# A nanobody against RecX, variant by variant

Our target is the regulatory protein RecX from Alphaproteobacteria.

Target sequence: MESPIGSDDPAPAKGARRKPRGPKKATQSHLANAALHYLARFATSSENLRRVLMRRVDKSARHHGTDPEEGAAWVEDLIQRYQRAGLLDDAAYAEARAGDMLRRGTPMKGVRFKLMQKGVGADDIDKALAAATEDTPKPDLAAAAALARRRRLGPYTAPDKRAERRDKDLATLARAGFDYDTARRVIEAETVDDLTRMLDDV

Starting nanobody, numbered sequentially rather than by an antibody scheme: QLQLVESGGGLVQAGGSLRLSCTASGSVLSMGWFRQGPGKEREFVAYITWSDGSTYYADSVKGRFTISRDNAKNTLYLQMNSLKSEDTAVYYCAAQARASSGILLVWGKGTRVTVSS

Modelled complex:
Amino acid sequence: MESPIGSDDPAPAKGARRKPRGPKKATQSHLANAALHYLARFATSSENLRRVLMRRVDKSARHHGTDPEEGAAWVEDLIQRYQRAGLLDDAAYAEARAGDMLRRGTPMKGVRFKLMQKGVGADDIDKALAAATEDTPKPDLAAAAALARRRRLGPYTAPDKRAERRDKDLATLARAGFDYDTARRVIEAETVDDLTRMLDDV
Amino acid sequence: QLQLVESGGGLVQAGGSLRLSCTASGSVLSMGWFRQGPGKEREFVAYITWSDGSTYYADSVKGRFTISRDNAKNTLYLQMNSLKSEDTAVYYCAAQARASSGILLVWGKGTRVTVSS
């Protein structure tokens, strides 16, 4: 059925090959490989991956004259296929991301906002936050303590420097999105043991 | 860090069968197979979710390939039947795993399958 086609072998280049400048042409195969490379490096929601791929579609349209509507259709098909296959799962993404952000010291309200920015739906965000805080009765206090530990604030500061740093440390927690009462309770805890006991109280 | 080790690739005649294996060194959320044929881009083959065991297949392999898992051995399998020359590729195991930044797709080194006509 298929016969071999005689090759039009190009002559060997004598000089260095010129590397392409600008973005590659956004073919269906290229977008699929770009998605797989992204997924190997970054956790993502479906909407965030769509945005990443659409930037390539738009660049290709500008640099190569490709049809951006055709590219968008390829991106949508790819997203749906990867959702069906489980390679994209917004609920699982939200749960893992919420847990990580809380452990790193982001308050609940900030976690919700960041997940919304990534295009995660409200139901998935609610489930993720419920799961991430199931065993944490005071999740904002715990997150503020975690940030204080990471940044060496409050009871984690050397005892002879705590008084001079108090206002700065409070400001650090305020910039992270914690309300004043939460920030004050963490920064003004006398010892790390006192703070740990606050986290264990019901 | 999570490591994936594939095995089971080789040379087989068209119409034959092979079984690929992939063992994960740690916890995974899902696992699957991709392949890259000569001169082609890497493409999806099959995937299985760890939570409920749901399976998904590329249209080109439905009815011929079966993905399965053994939780006790932390091992993924791909049973490939009725092999065609078009199935010749390097087959890569892939897994989603929890990392500090979220959930990432991790790749194995791949195992070569050659289907002779």
């Amino acid at each position: 059925m298929e016969s071999p086609i005689g090759s039009d072998d190009p002559a060997p280049a004598k000089g260095a090959r010129r590397k392409p400048r600008g973005p590659k042409k956004a073919t269906q195969s290229h977008l699929a490989n770009a998605a797989l490379h992204y997924l190997a490096r970054f956790a993502t929601s479906s909407e965030n991956l769509r945005r990443v791929l659409m930037r390539r579609v738009d660049k290709s349209a500008r640099h190569h004259g490709t049809d951006p509507e055709e590219g968008a259709a390829w991106v949508e098909d790819l997203i749906q296929r990867y959702q069906r296959a489980g390679l994209l799962d917004d609920a699982a993404y939200a749960e893992a991301r919420a847990g990580d952000m809380l452990r790193r010291g982001t308050p609940m309200k900030g976690v919700r906002f960041k997940l919304m920015q990534k295009g995660v739906g409200a139901d998935d965000i609610d489930k993720a936050l419920a799961a991430a805080t199931e065993d944490t009765p005071k999740p904002d206090l715990a997150a503020a303590a975690a940030l204080a530990r990471r940044r060496r604030l409050g009871p984690y500061t050397a005892p002879d420097k705590r008084a001079e740093r108090r206002d700065k440390d409070l400001a650090t927690l305020a910039r992270a999105g914690f309300d004043y009462d939460t920030a004050r309770r963490v920064i003004e805890a006398e010892t790390v043991d006192d703070l740990t006991r606050m986290l264990d109280d019901v | 860090q999570l490591q994936l080790v594939e095995s089971g690739g080789g040379l087989v005649q068209a119409g034959g069968s092979l079984r690929l294996s992939c063992t994960a060194s740690g916890s995974v959320l899902s696992m699957g197979w991709f392949r890259q044929g000569p001169g082609k881009e890497r493409e999806f083959v099959a995937y299985i979710t760890w939570s409920d065991g749901s399976t998904y297949y590329a249209d080109s392999v439905k009815g011929r390939f079966t993905i399965s898992r053994d939780n006790a051995k932390n091992t993924l399998y791909l049973q490939m039947n009725s092999l065609k020359s078009e199935d010749t590729a390097v087959y890569y195991c892939a897994a989603q795993a929890r990392a500090s930044s979220g959930i990432l797709l991790v790749w194995g080194k791949g195992t070569r399958v050659t289907v002779s006509s």

Every structure and effect described here was predicted by a structural model, and none has been verified by experiment.

## 1. L105M

We begin with L105M, which was predicted to impair binding severely. In the starting nanobody, L105 made a backbone-to-backbone hydrogen bond with target L39 and nestled against target L39 and L87. With methionine, the model could not place the binder reliably. Both side chains are hydrophobic, so leucine's branched shape may have mattered. The starting design remained the current lead.

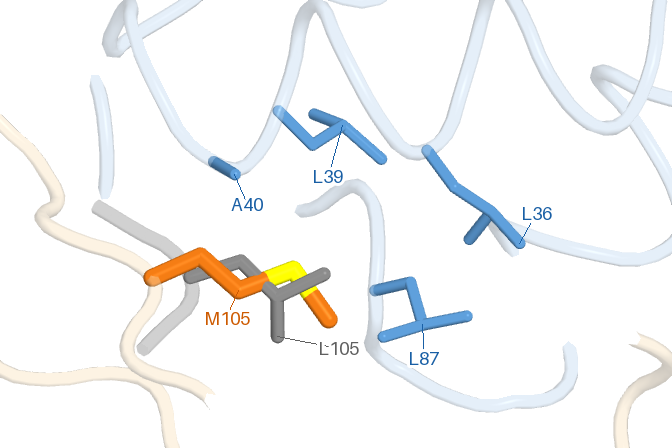
L105M laid onto the earlier design's pose, with the old side chain gray, the new one orange, and target L36, L39, A40 and L87 blue. Each close-up shows one of several predicted models, with close polar atoms joined by dashes; a bond that most other predictions lack is treated as absent in the text.

## 2. Q96L

Q96L was also predicted to impair binding, though less severely. The glutamine had rested against target L87 and hydrogen-bonded to its backbone. A leucine side chain cannot make that bond, and no dependable pose emerged. In this starting context, the polar contact may have helped position the nanobody.

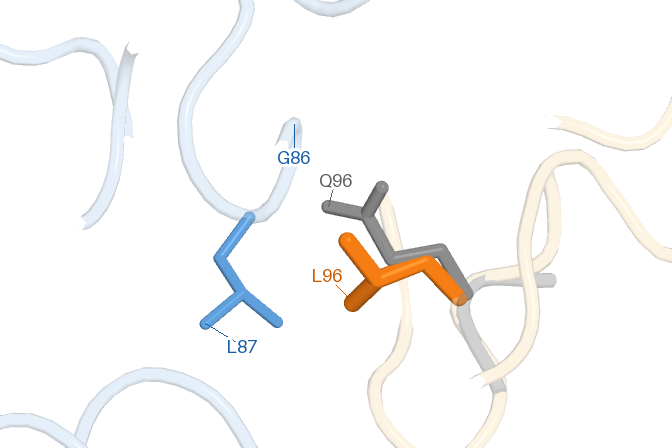
Q96L laid onto the earlier design's pose, beside target G86 and L87.

## 3. S30G

With S30G, binding was predicted to be greatly impaired. Notice that binder S30 had no consistent contact with RecX, yet the variant's placement became uncertain. Glycine might have loosened the surrounding loop, but the contacts do not explain this result.

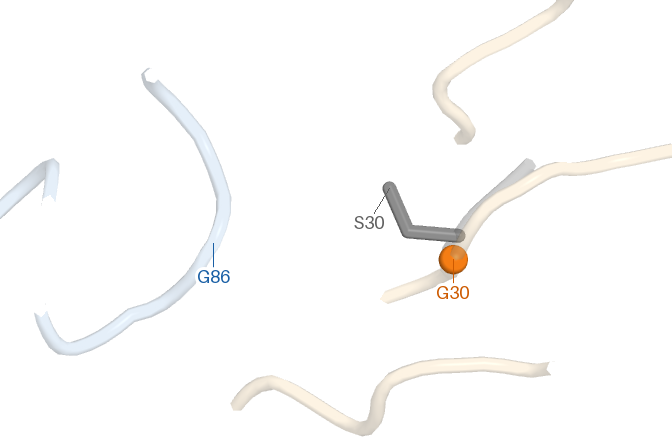
S30G, shown with target G86.

## 4. Y47Q and L104W

Together, Y47Q and L104W were predicted to impair binding sharply. Binder Y47 had lain against target A85, and binder L104 against target F42 and A43. One site lost an aromatic ring while the other gained a very bulky one, and the model settled on no clear pose. Either substitution could have been responsible, and neither was kept.

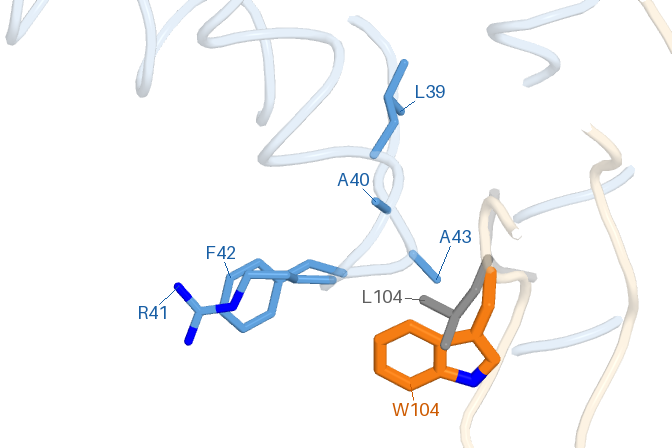
L104W laid onto the earlier design's pose, with target L39 through A43.

## 5. L104K

On its own, L104K was predicted to impair binding badly. Think about the leucine's partners, target F42 and A43: both are nonpolar, and neither side chain can compensate a charge. Lysine's charged tip probably suited them poorly, although the variant's pose was too uncertain to show where it went.

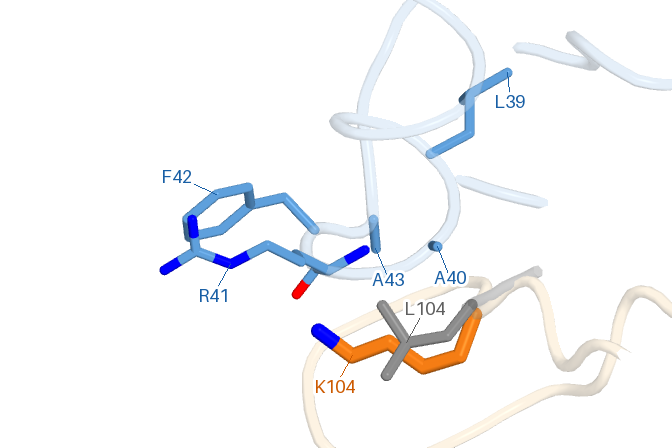
L104K laid onto the earlier design's pose, near target R41, F42 and A43.

## 6. L105F

The prediction for L105F was impaired binding. Leucine had fitted against target L39 and L87, whereas phenylalanine left the binder without a trustworthy placement. Taken with the methionine variant, this suggests that being hydrophobic was not enough here, and that a broad, flat ring matched the two target leucines less well.

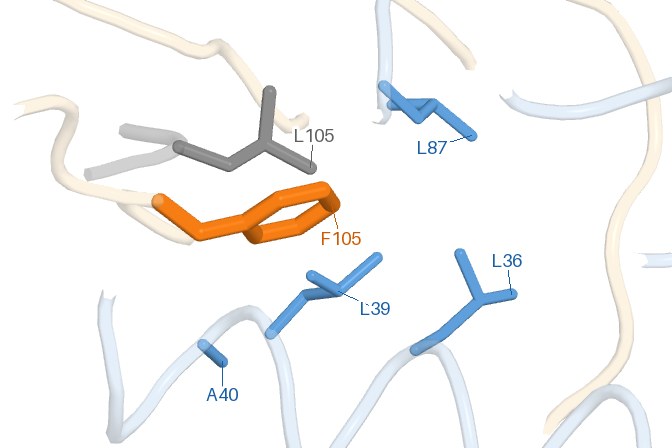
L105F among target L36, L39, A40 and L87.

## 7. L104T

L104T was predicted to impair binding by a wide margin. Threonine is shorter and more polar than leucine, so it plausibly covered less of target F42 and A43. No reliable pose was available to check that idea, and the starting design was still the current lead.

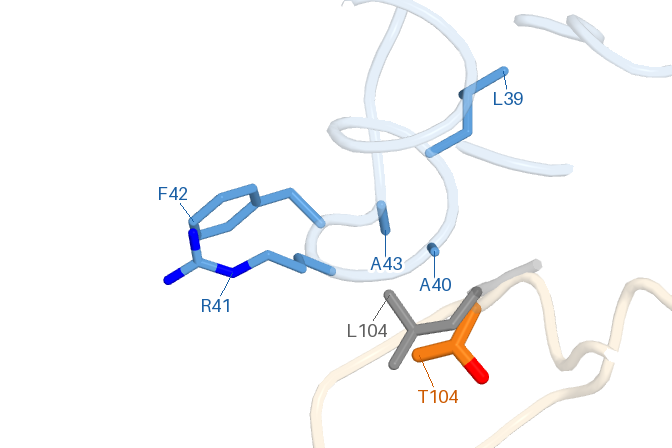
L104T laid onto the earlier design's pose, alongside target L39 through A43.

## 8. T49R and Q96R

The pair T49R and Q96R was predicted to improve binding. Binder T49 had made no lasting contact, while the longer arginine just reached target R84, A85, G86 and D89. At binder position 96, arginine stayed against target L87, though the glutamine's hydrogen bond was absent from this model. The pose also shifted, bringing binder F44 onto target L87.

Added positive charge near the acidic target D89 may have helped, but this comparison cannot divide the credit between the arginines. Both were carried forward in the new lead.

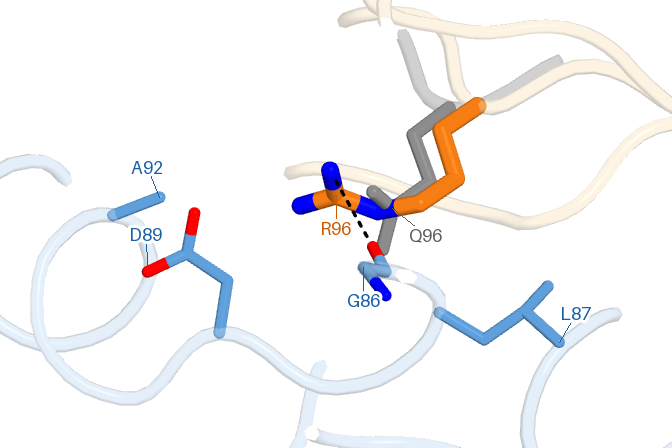
Q96R with target G86, L87, D89 and A92.

## 9. R49Y

Made on that lead, R49Y was predicted to impair binding heavily. The arginine had only grazed target R84, A85, G86 and D89, yet with tyrosine the model lost confidence in the pose. We can infer that a flexible, positive side chain suited this spot better than a rigid, neutral ring. R49 stayed.

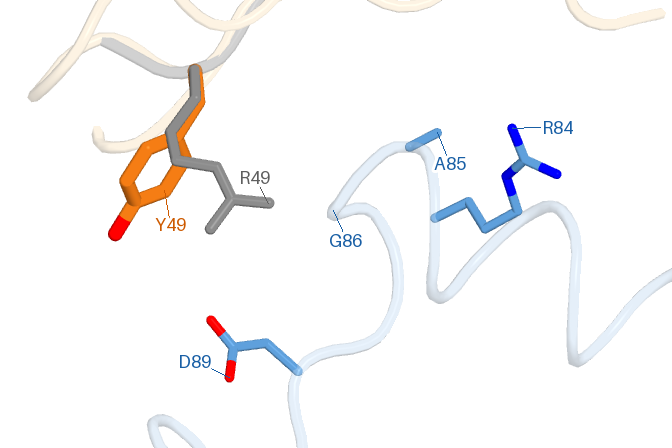
R49Y laid onto the earlier design's pose, near target R84, A85, G86 and D89.

## 10. A99L

A99L was predicted to improve binding. Neither alanine nor leucine made sustained contact with RecX, so direct contacts offer no explanation; an effect on the shape of the binder's loop is one possibility. This variant became the current lead.

Let's pause on its model. Binder R49 formed a salt bridge with target D89 and a hydrogen bond to the backbone of target Q83. Binder R96 hydrogen-bonded to the target backbone at G86 and L87, and binder Y56 to target R84. We cannot say that L99 caused those bonds.

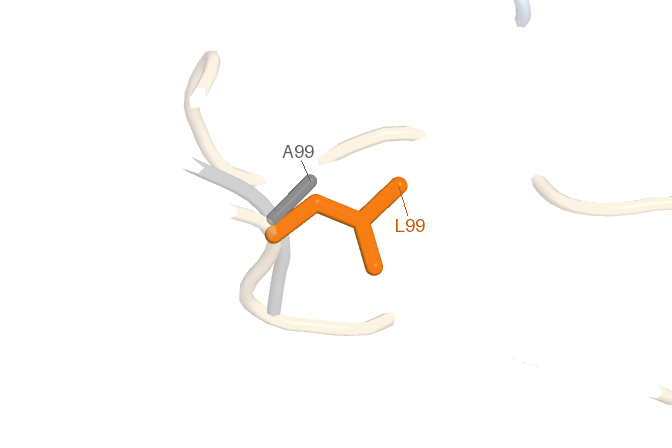
A99L, with no target residue close enough to be drawn.

## 11. R96K and L104Y

Combining R96K with L104Y was predicted to impair binding strongly. Lysine kept the packing and backbone hydrogen bond at target L87 but lost the bond to target G86, which arginine's broader head had reached. Tyrosine retained target F42 and A43 and added target R41. The missing bond, the larger ring or both may have been costly, and the current lead was unchanged.

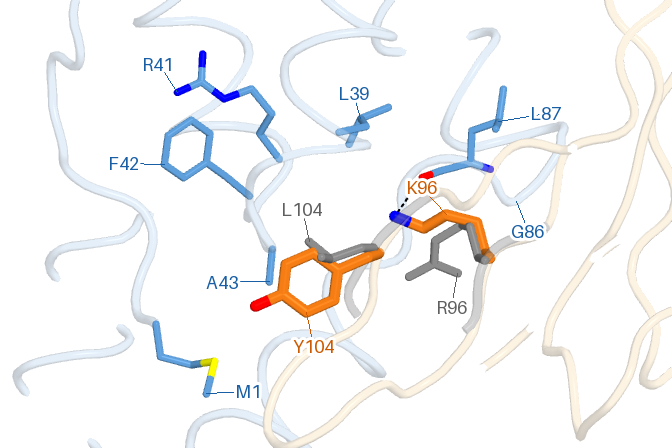
R96K and L104Y, with target residues including R41, F42, A43, G86 and L87.

## 12. Y56G

For Y56G, the model predicted greatly impaired binding. The tyrosine had covered target R84 and A85 and hydrogen-bonded to R84. Glycine, with no side chain, held none of this, and binder F44 also lost its contact with target L87. That suggests the tyrosine both gripped the target helix and steadied the packing nearby.

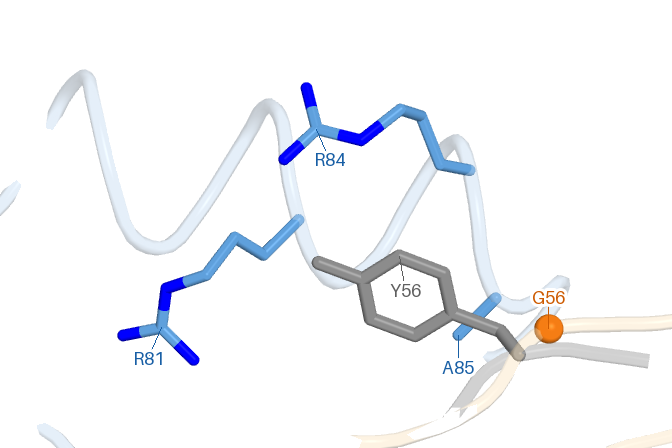
Y56G beside target R81, R84 and A85.

## 13. R96L and L99I

R96L with L99I was predicted to leave binding about the same. Binder L96 still leaned on target L87 but gave up both hydrogen bonds to the target backbone, while binder I99 brushed target A96. Binder E41 also lost its hydrogen bond to target N33. In exchange, binder S30 bonded to the backbone of target G86, binder I103 met target Y93, and binder L104 met target A40.

Those gains may have offset the losses. So hydrogen bonds from position 96 appeared dispensable in this setting, even though leucine had fared poorly there in the starting design. The current lead kept R96 and L99.

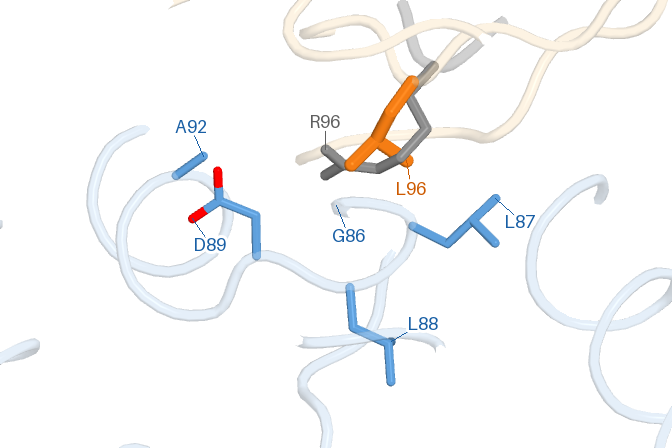
R96L with target G86, L87, L88, D89 and A92.

## 14. I103V

I103V was predicted to impair binding. Isoleucine had sat against A92 and A96 on a target helix. Valine, one carbon smaller, made only glancing contact with those two and with target F42 and A43. Alanines project very little from a helix, so the binder probably had to supply the reach. I103 was retained.

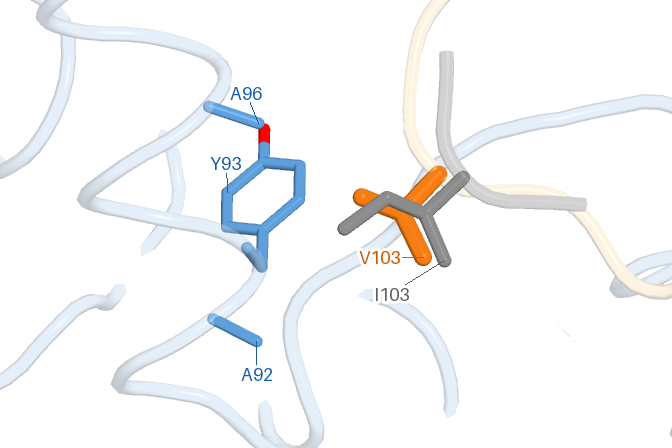
I103V near target A92, Y93 and A96.

## 15. R49T and L105V

When R49T came with L105V, binding was predicted to be severely impaired. Threonine removed the arginine that had engaged target D89 and the Q83 backbone, and valine shortened the side chain that had met target L39 and L87. The complex had no well-defined pose. With two sites disturbed at once, we cannot assign the loss to either alone.

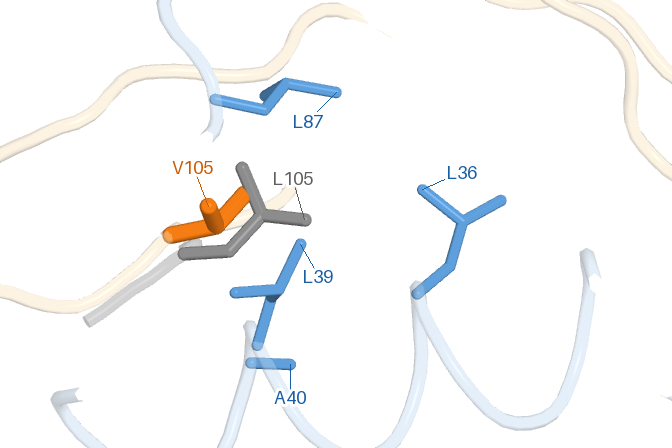
L105V among target L36, L39, A40 and L87.

## 16. L104F

L104F was predicted to impair binding substantially. The ring kept target F42 but traded target A43 for R41. Further away, binder F44 came off target L87, and binder R96 lost its bond to that residue's backbone while gaining a salt bridge with target D89. One reading is that the larger side chain nudged the interface out of register, at a cost the new salt bridge could not repay.

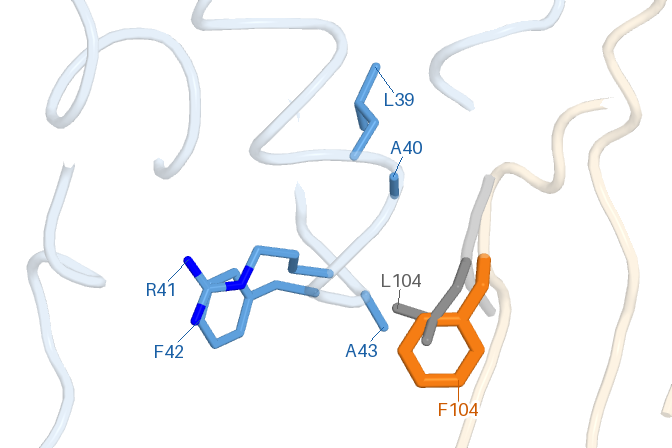
L104F with target L39 through A43.

## 17. R49T and Y56Q

Pairing R49T with Y56Q was predicted to impair binding sharply. Threonine lost the salt bridge to target D89 and the bond to the target Q83 backbone, with nothing steady in their place. Glutamine still touched target R84 and A85, but without the tyrosine's hydrogen bond or its ring. Losing these polar links probably mattered, though the two substitutions cannot be separated here.

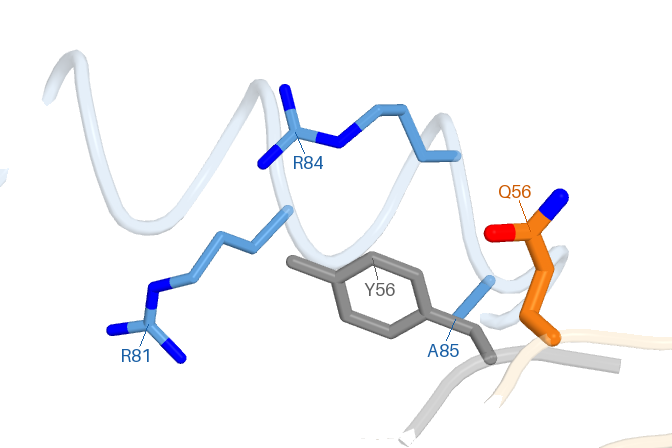
Y56Q beside target R81, R84 and A85.

## 18. S101G and L104V

S101G and L104V together were predicted to impair binding greatly. Binder position 101 skimmed target A43 as either serine or glycine. At binder position 104, valine held target F42 but lost A43, as phenylalanine had. That fits a need to cover both residues, although extra flexibility from the glycine may have contributed. Neither substitution was carried forward.

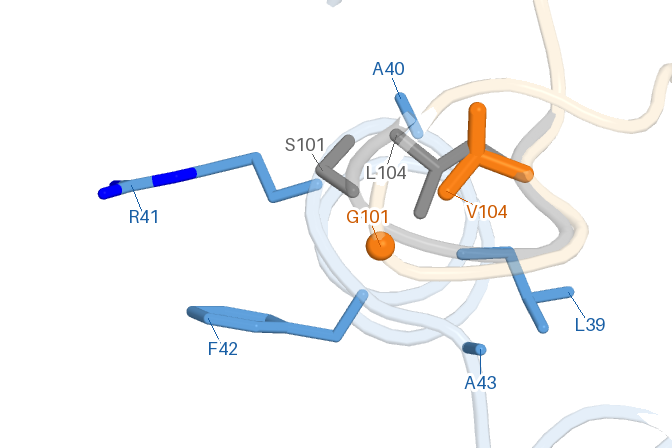
S101G and L104V, with target L39 through A43.

## The best design and what RecX wants from a binder

The best design overall was variant 10, carrying T49R, Q96R and A99L. It was predicted to bind far better than the starting nanobody, with moderate confidence in the modelled interface.

Its sequence: QLQLVESGGGLVQAGGSLRLSCTASGSVLSMGWFRQGPGKEREFVAYIRWSDGSTYYADSVKGRFTISRDNAKNTLYLQMNSLKSEDTAVYYCAARARLSSGILLVWGKGTRVTVSS

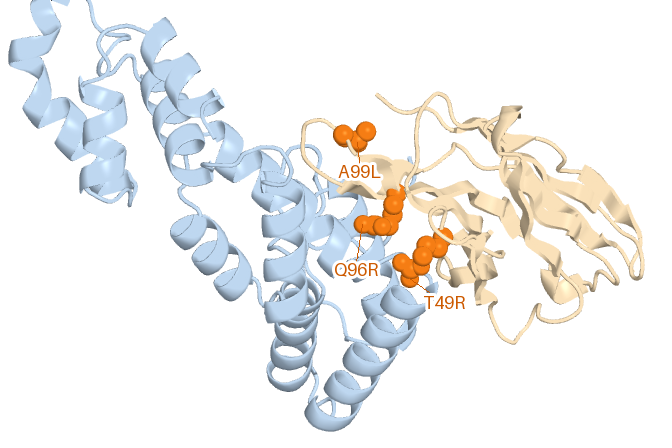
The whole final complex, with RecX pale blue, the nanobody pale orange, and the side chains changed by T49R, Q96R and A99L as orange spheres.

So what should we take away? First, the predictions favored a hydrophobic center built around target L87, which was contacted by binder F34, F44, Y47, R96 and L105. Binder F34 and W107 covered target L36, and binder E41 hydrogen-bonded to target N33, though those three binder positions were never varied.

Second, they favored aliphatic side chains of just the right size: isoleucine at 103 for target A92 and A96, leucine at 104 for target F42 and A43, and leucine at 105 for target L39 and L87. Every variant that altered one of these three was predicted to impair binding.

Third, they favored long side chains able to hydrogen-bond along the target stretch from Q83 to D89: arginine at binder position 49, tyrosine at 56 and arginine at 96. The case at 96 was less strict, since leucine was tolerated alongside L99I. Leucine was also preferred to alanine at 99, for reasons the contacts did not reveal.

Finally, the predictions argued against shortening the side chain at 103, putting a charged, small or aromatic residue at 104, using methionine or phenylalanine at 105, placing tyrosine at 49, or introducing glycine at 30 or 56. On this surface, they favored a close match of shape over added bulk.